User: The target is a YmaF family protein from Eubacteriales: MYHTHHYSGYTTVTDGHSHRYDGETSAAQTGVPHIHYIVGYTDFADGHRHYYAMQTSPNYQVPGGHIHFISGPTYITEQHYHLMKDKTSVD

The starting nanobody, numbered sequentially rather than by an antibody scheme: EVQVVESGGGLVQPGGSLRLSCAASGFTSSGAAIVYGWYRQAPGNQHERVAIIDPADNTAYPDSVKGRFTISRDNAKNTGYLQMNSLKSEDTAVYYCATAGQDVLIPPEEYWGQGTQVTVSS

Predicted structure:
Amino acid sequence: MYHTHHYSGYTTVTDGHSHRYDGETSAAQTGVPHIHYIVGYTDFADGHRHYYAMQTSPNYQVPGGHIHFISGPTYITEQHYHLMKDKTSVD
Amino acid sequence: EVQVVESGGGLVQPGGSLRLSCAASGFTSSGAAIVYGWYRQAPGNQHERVAIIDPADNTAYPDSVKGRFTISRDNAKNTGYLQMNSLKSEDTAVYYCATAGQDVLIPPEEYWGQGTQVTVSS
């Protein structure tokens, strides 16, 4: 059995702006230790957007199921990058 | 804890070359997941971003150094490099390395070294 999580948030501020992002993780097997991948583009801000691609933390147990942590830089666009720090929805 | 250590600074004549190194430790993932950035600050000035490189090898340079400076990385050593050629007196500054990694066990911050002095004088 396979599942995904939702995620959304805002990057850190760099060069006077931030970007909103949201998406769905890759699928992973339920009931075993696992990770997910996120990939996508942020929303436009300041006339551009950033690509991101990273894996999540392993599953972390919480009331109602589990979550995963998201941590890392976006890729470079317009001579800068932003940092993402977030957690997924509970599954 | 992430630690960043710069090296390779020194005194050089105009037209000369230096190679700076940025050794990053404390990330739990390979260096392929690390963004490296070189910044410089001369007395009385603000930080200037002089080179950045991401895990996909996208790079960015300001016009002031483009064609003279080259950023690179060695994933096996968790080390970033800045090759500085055709140095000018205007390049005199303290050079700082900053790193950020795709490592979920490490807070998603820029980790900065202490800086290395580069002096270009005749």
């Amino acid at each position: 059995m396979y599942h995904t999580h939702h995620y959304s948030g805002y990057t850190t501020v760099t060069d006077g702006h931030s970007h909103r992002y949201d998406g769905e993780t890759s699928a992973a097997q339920t009931g075993v230790p696992h990770i997910h991948y996120i990939v996508g583009y942020t929303d436009f801000a300041d006339g551009h957007r950033h690509y991101y691609a990273m894996q999540t933390s392993p599953n972390y147990q919480v009331p109602g199921g589990h979550i995963h942590f998201i941590s890392g830089p976006t890729y470079i666009t317009e001579q800068h990058y932003h940092l993402m720090k977030d957690k997924t929805s509970v599954d | 804890e992430v630690q960043v250590v710069e090296s390779g600074g020194g005194l050089v004549q105009p037209g000369g070359s230096l190679r700076l190194s940025c050794a990053a430790s404390g990330f739990t993932s390979s260096g392929a997941a690390i963004v490296y950035g070189w910044y410089r600050q001369a007395p009385g000035n603000q930080h200037e971003r002089v080179a950045i490189i991401d895990p996909a090898d996208n790079t960015a340079y300001p016009d002031s150094v483009k064609g003279r400076f080259t950023i690179s990385r060695d994933n096996a050593k968790n080390t970033g490099y800045l090759q500085m050629n055709s140095l000018k007196s205007e390049d005199t500054a303290v050079y700082y390395c900053a790193t950020a990694g795709q490592d979920v066990l490490i807070p998603p911050e820029e980790y900065w070294g202490q800086g290395t002095q580069v002096t270009v004088s005749s």

Advisor: The structures and binding effects are computed, not measured, and may be mistaken.

User: Binder Q102, in CDR3, hydrogen-bonds to the target backbone at A53 and P73 and touches M54, G72 and P73. Is Q102Y better, worse or a tie?

Advisor: Predicted worse, so the starting design remains the reference, the best so far. The tyrosine instead hydrogen-bonds to target Q55 and the T56 backbone, which probably fails to compensate for leaving P73.

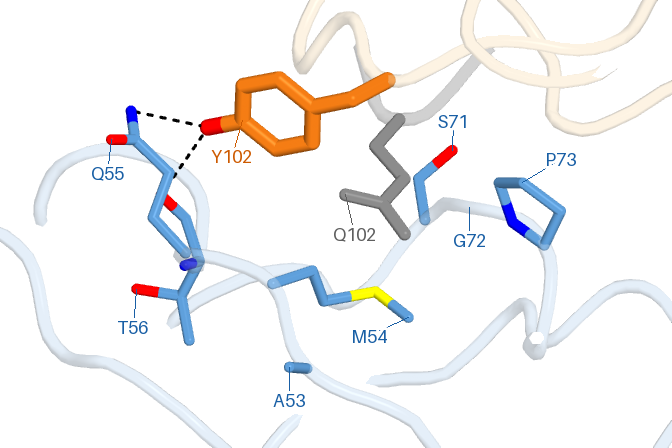
Q102Y near target A53, Q55 and P73, with the old side chain gray, the new one orange and target residues blue. Dashes in these pictures mark polar contacts in a single prediction; the text counts only contacts that most of the models share.

User: In CDR1, V35 touches target P73 and Y81; in CDR2, I52 touches target I76, Q79 and H80. Would V35T with I52F destabilise the complex?

Advisor: Yes, likely severely, and no reliable pose emerges. Added polarity or bulk may disrupt these nonpolar contacts, but the substitutions cannot be judged separately.

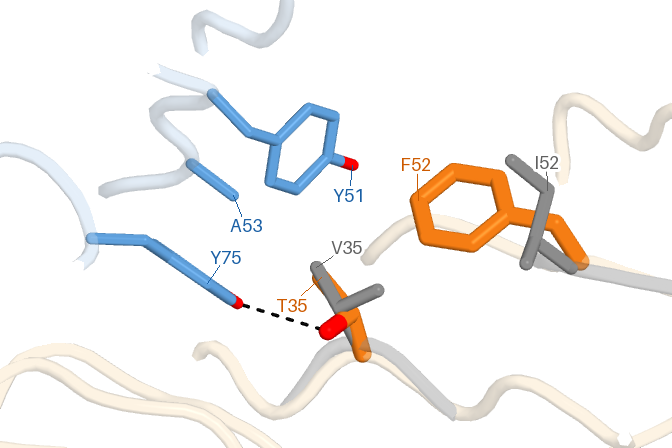
V35T and I52F near target Y51, A53 and Y75, with the old binder overlaid on the new pose.

User: D54 in CDR2 lies against target Y75 and I76, hydrogen-bonding to the latter's backbone. Which binds more strongly, D54V or the reference?

Advisor: The reference is predicted stronger. Valine touches target I76 and Y81, but its side chain cannot hydrogen-bond, a plausible cause. Binder N58 takes over that bond and P55 reaches target P73, while binder Q102 loses its backbone bonds to the target.

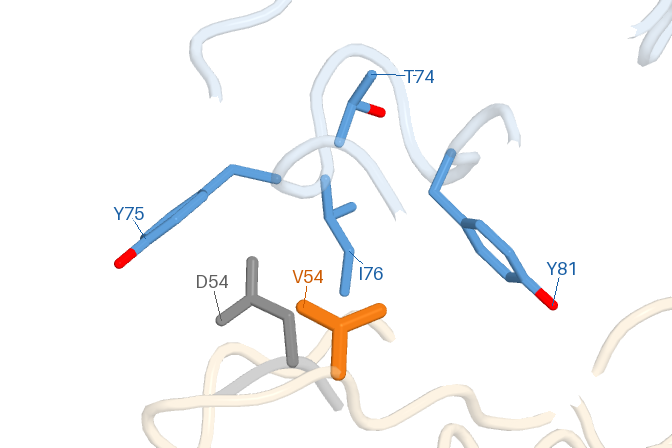
D54V near target Y75, I76 and Y81.

User: P108 in CDR3 rests against target S71 and K85. How would you tag P108A: better, worse or tie?

Advisor: Predicted better, making it the new reference. Alanine still touches target S71 and adds a backbone hydrogen bond to it, although binder Q102 loses its bond to target P73. Replacing proline frees a backbone NH, which may explain the gain.

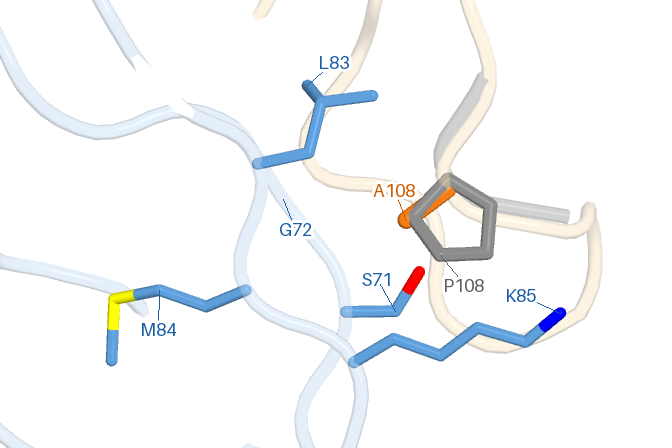
P108A near target S71 and K85.

User: V104 in CDR3 now contacts target T56, S57 and P58. Would you expect V104P to destabilise the complex?

Advisor: No, it is likely stabilised, and this variant becomes the reference. Proline keeps target T56 and S57, while binder A100 reaches target P73 and binder A108 reaches target K85. The ring may hold the loop in a suitable shape.

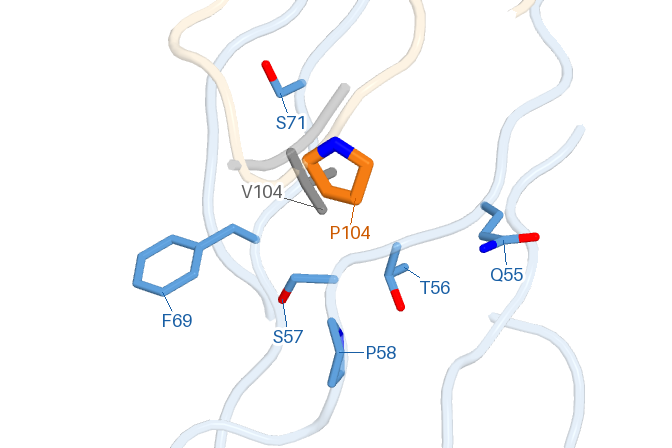
V104P near target T56, S57 and P58.

User: A60 in CDR2 touches target Q79; Q102 contacts target M54, P73 and the A53 backbone. Rank A60R with Q102A against the reference.

Advisor: The reference is predicted to bind far more strongly. R60 still touches target Q79, but A102 only grazes the target. Binder R49 loses its salt bridge to target D15, and binder Y61 its bond to target Q79. Crowding at 60 or lost packing at 102 could be responsible.

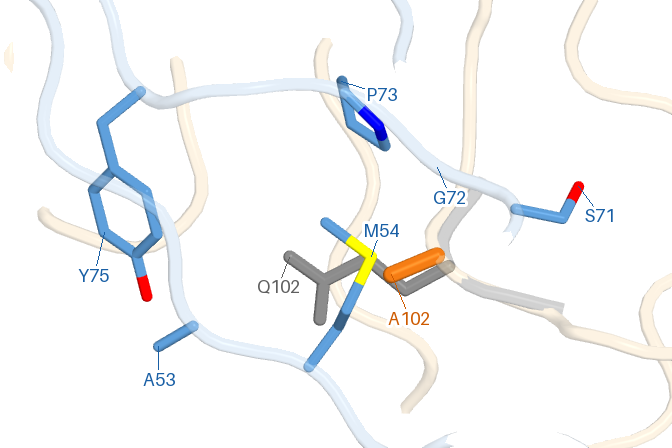
Q102A near target A53, M54 and P73.

User: G101 in CDR3 skims target S71, G72 and P73, while Q102 contacts target A53, M54 and P73. Is G101V with Q102F better, worse or a tie?

Advisor: Better in the predictions, so both enter the reference. V101 remains peripheral, F102 lies against target P73 and Y75, and binder A100 gains target Y81. An aromatic ring suits proline and tyrosine surfaces, and the earlier Y102 perhaps went elsewhere to satisfy its hydroxyl. Still, neither substitution can take sole credit.

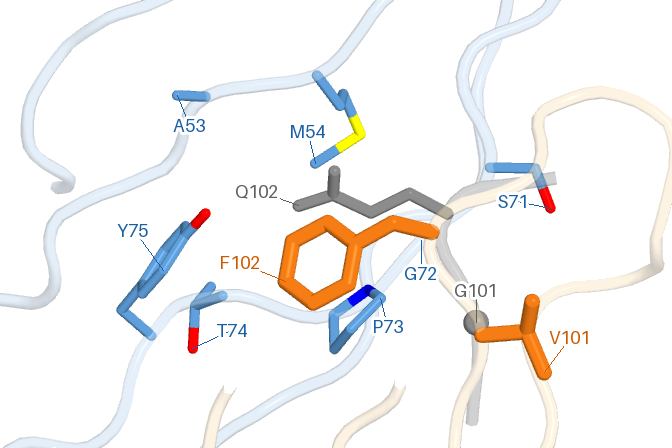
G101V and Q102F near target G72, P73 and Y75.

User: In CDR3, A100 sits against target P73 and Y81, and D103 brushes target S71. Would A100L with D103Y destabilise the complex?

Advisor: Yes, likely by a large margin, and the binder's placement becomes uncertain. Leucine may overfill alanine's space, though the tyrosine could also contribute.

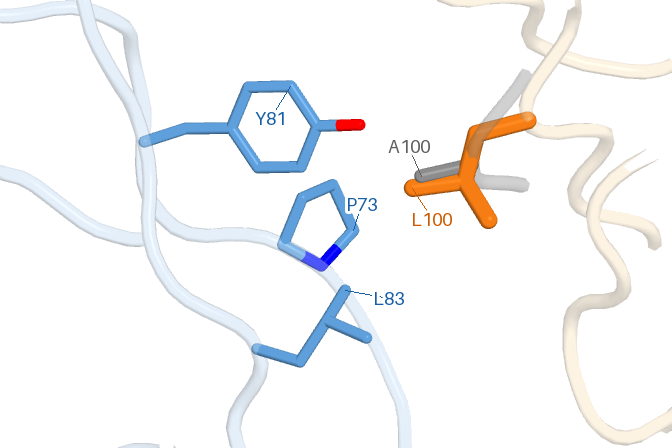
A100L near target P73, Y81 and L83.

User: Y61 in CDR2 hydrogen-bonds through its backbone to target Q79. Which binds more strongly, Y61R or the reference?

Advisor: Neither; they are predicted about equal, and the reference stays. Arginine makes the same backbone bond, so the side chain probably matters little.

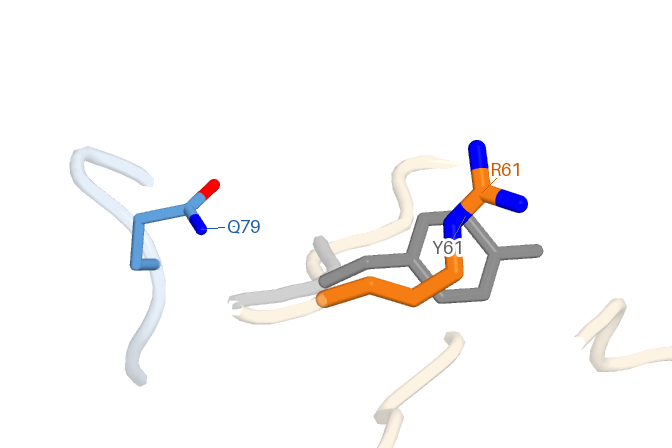
Y61R near target Q79.

User: A60 touches target Q79, and A108 touches and hydrogen-bonds to target S71. Tag A60K with A108P as better, worse or tie.

Advisor: Predicted far worse, with no dependable pose. Restoring proline removes the backbone NH again, and a long, positive side chain may fit poorly at 60. Their shares are unknown.

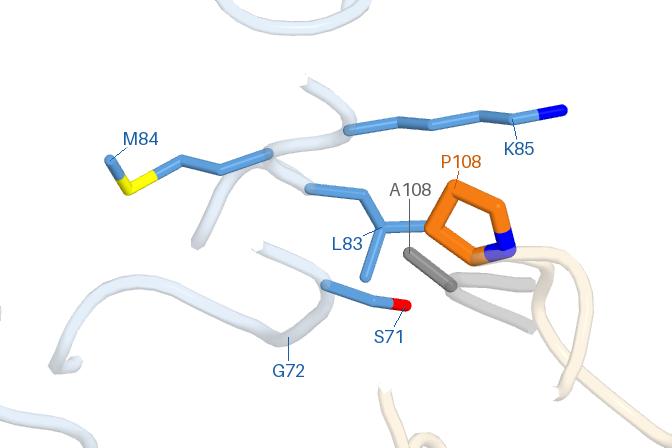
A108P near target S71 and K85.

User: P55 in CDR2 makes only glancing contact with target Y75. Would P55A destabilise the complex?

Advisor: Yes, it is likely much less stable. Alanine has no persistent target contact, and binder A108 gains target K85. The contacts do not explain the loss; proline may support the shape of CDR2.

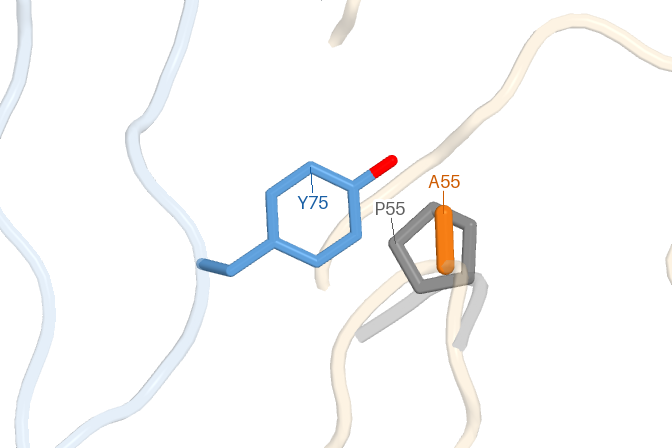
P55A near target Y75.

User: D54 touches target Y75 and I76 and bonds to the I76 backbone; N58, also in CDR2, grazes both. Rank D54I with N58Y against the reference.

Advisor: The reference is expected to bind far more strongly, and the variant cannot be placed reliably. Like valine, isoleucine lacks aspartate's hydrogen-bonding group, which may matter, as may the bulk at 58.

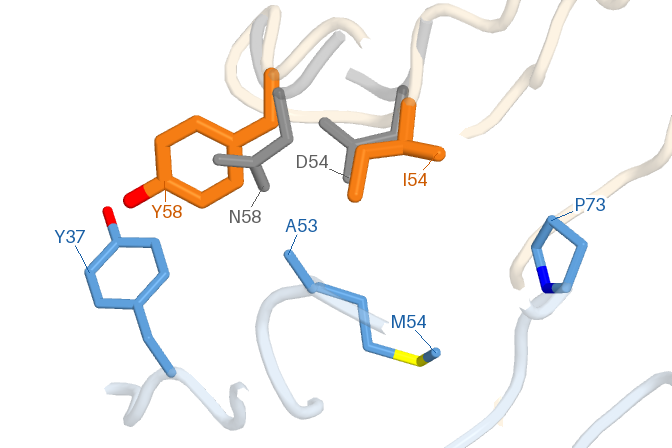
D54I and N58Y near target Y37, A53, M54 and P73, with the old binder overlaid on the new pose.

User: V35 rests on target P73 and Y81. Is V35S better, worse or a tie?

Advisor: Predicted far worse. Serine hardly reaches target P73, and binder E110 stops packing against target Y81, though binder A108 gains target K85. These rings probably need a nonpolar partner, consistent with the variant containing V35T.

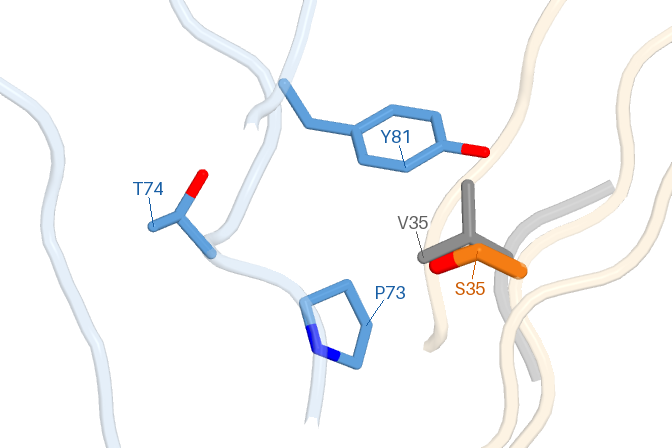
V35S near target P73 and Y81.

User: A100 also lies against target P73 and Y81. Would you expect A100M to destabilise the complex?

Advisor: Yes, likely greatly, leaving no trustworthy pose. Together with the variant containing A100L, this suggests room for only a small side chain.

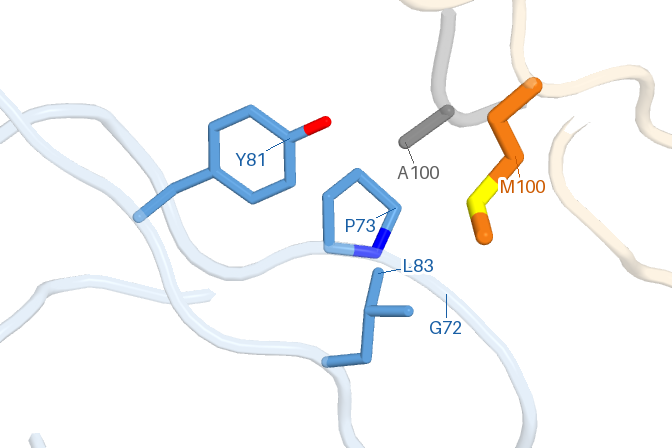
A100M near target P73, Y81 and L83.

User: I52 now contacts target I76 and H80. Which binds more strongly, I52N or the reference?

Advisor: The reference, by a wide predicted margin. Asparagine only skims target I76, Q79 and Y81, although binder N58 gains target I76. Lost hydrophobic packing is the likely cause, and the variant containing I52F hints that shape matters too.

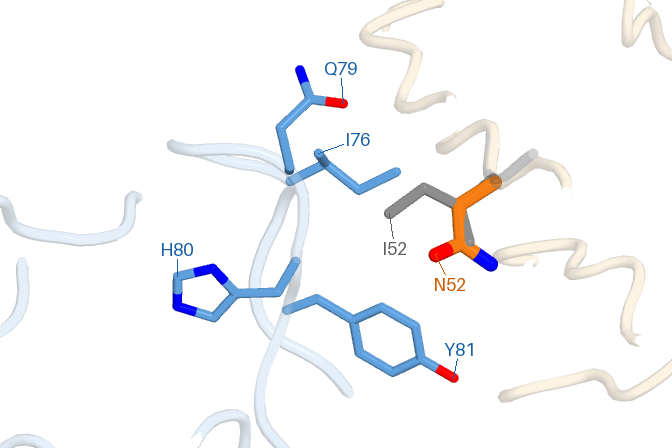
I52N near target I76, Q79 and H80.

User: D103 lightly brushes target S71, which A108 touches and hydrogen-bonds to. Tag D103Y with A108L as better, worse or tie.

Advisor: Far worse in the predictions, with the pose unresolved. Leucine may crowd target S71, or tyrosine may disturb CDR3. Both variants containing D103Y fare badly, but neither isolates it.

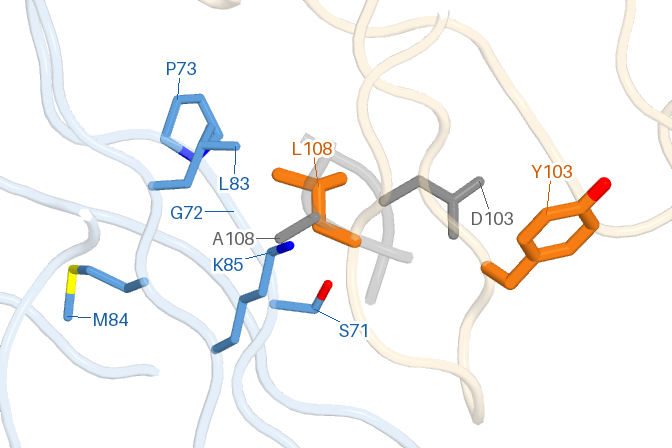
D103Y and A108L near target S71, P73 and K85.

User: P104 lies along target Q55, T56 and S57. Would P104T destabilise the complex?

Advisor: Yes, it is likely destabilised. Threonine touches the same residues, while binder E110 loses its packing against target Y81. Proline outranks both valine and threonine here, suggesting that its backbone restraint is what helps.

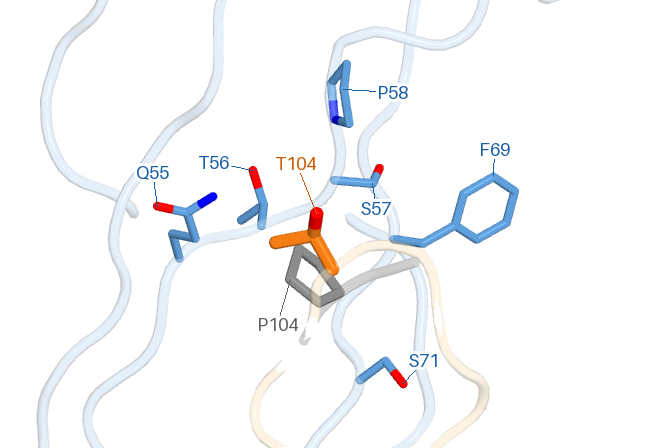
P104T near target Q55, T56 and S57.

User: Which design is best overall?

Advisor: The one carrying G101V, Q102F, V104P and P108A, which has a confidently modelled interface and is predicted to bind far better than the start: EVQVVESGGGLVQPGGSLRLSCAASGFTSSGAAIVYGWYRQAPGNQHERVAIIDPADNTAYPDSVKGRFTISRDNAKNTGYLQMNSLKSEDTAVYYCATAVFDPLIPAEEYWGQGTQVTVSS

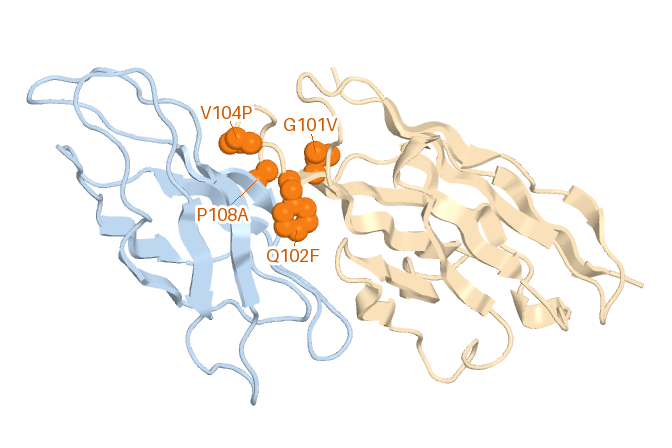
The final complex, with the target pale blue, the binder pale orange and side chains that differ from the start as orange spheres.

User: What does this target want from a binder?

Advisor: The predictions favor closely fitting nonpolar side chains around target P73, Y75, I76 and Y81: on the binder, valine at 35, isoleucine at 52, a small alanine at 100, and phenylalanine at 102, seen only together with V101. They also favor proline at 55 and 104, probably for loop shape, but alanine at 108, whose backbone bonds to target S71.

Polar contacts complete the modelled interface: binder D54 with the target I76 backbone, binder R49 with target D15 and Q79, and binder E110 with target Y81, though R49 and E110 are never varied. Binder position 61 bonds through its backbone and tolerates arginine.

The predictions disfavor polar residues at binder 35 or 52, bulk at 100, tyrosine at 102 and nonpolar replacements for D54. Long, positive side chains at 60, tyrosine at 103 and leucine at 108 are also suspect, on the weaker evidence of paired substitutions.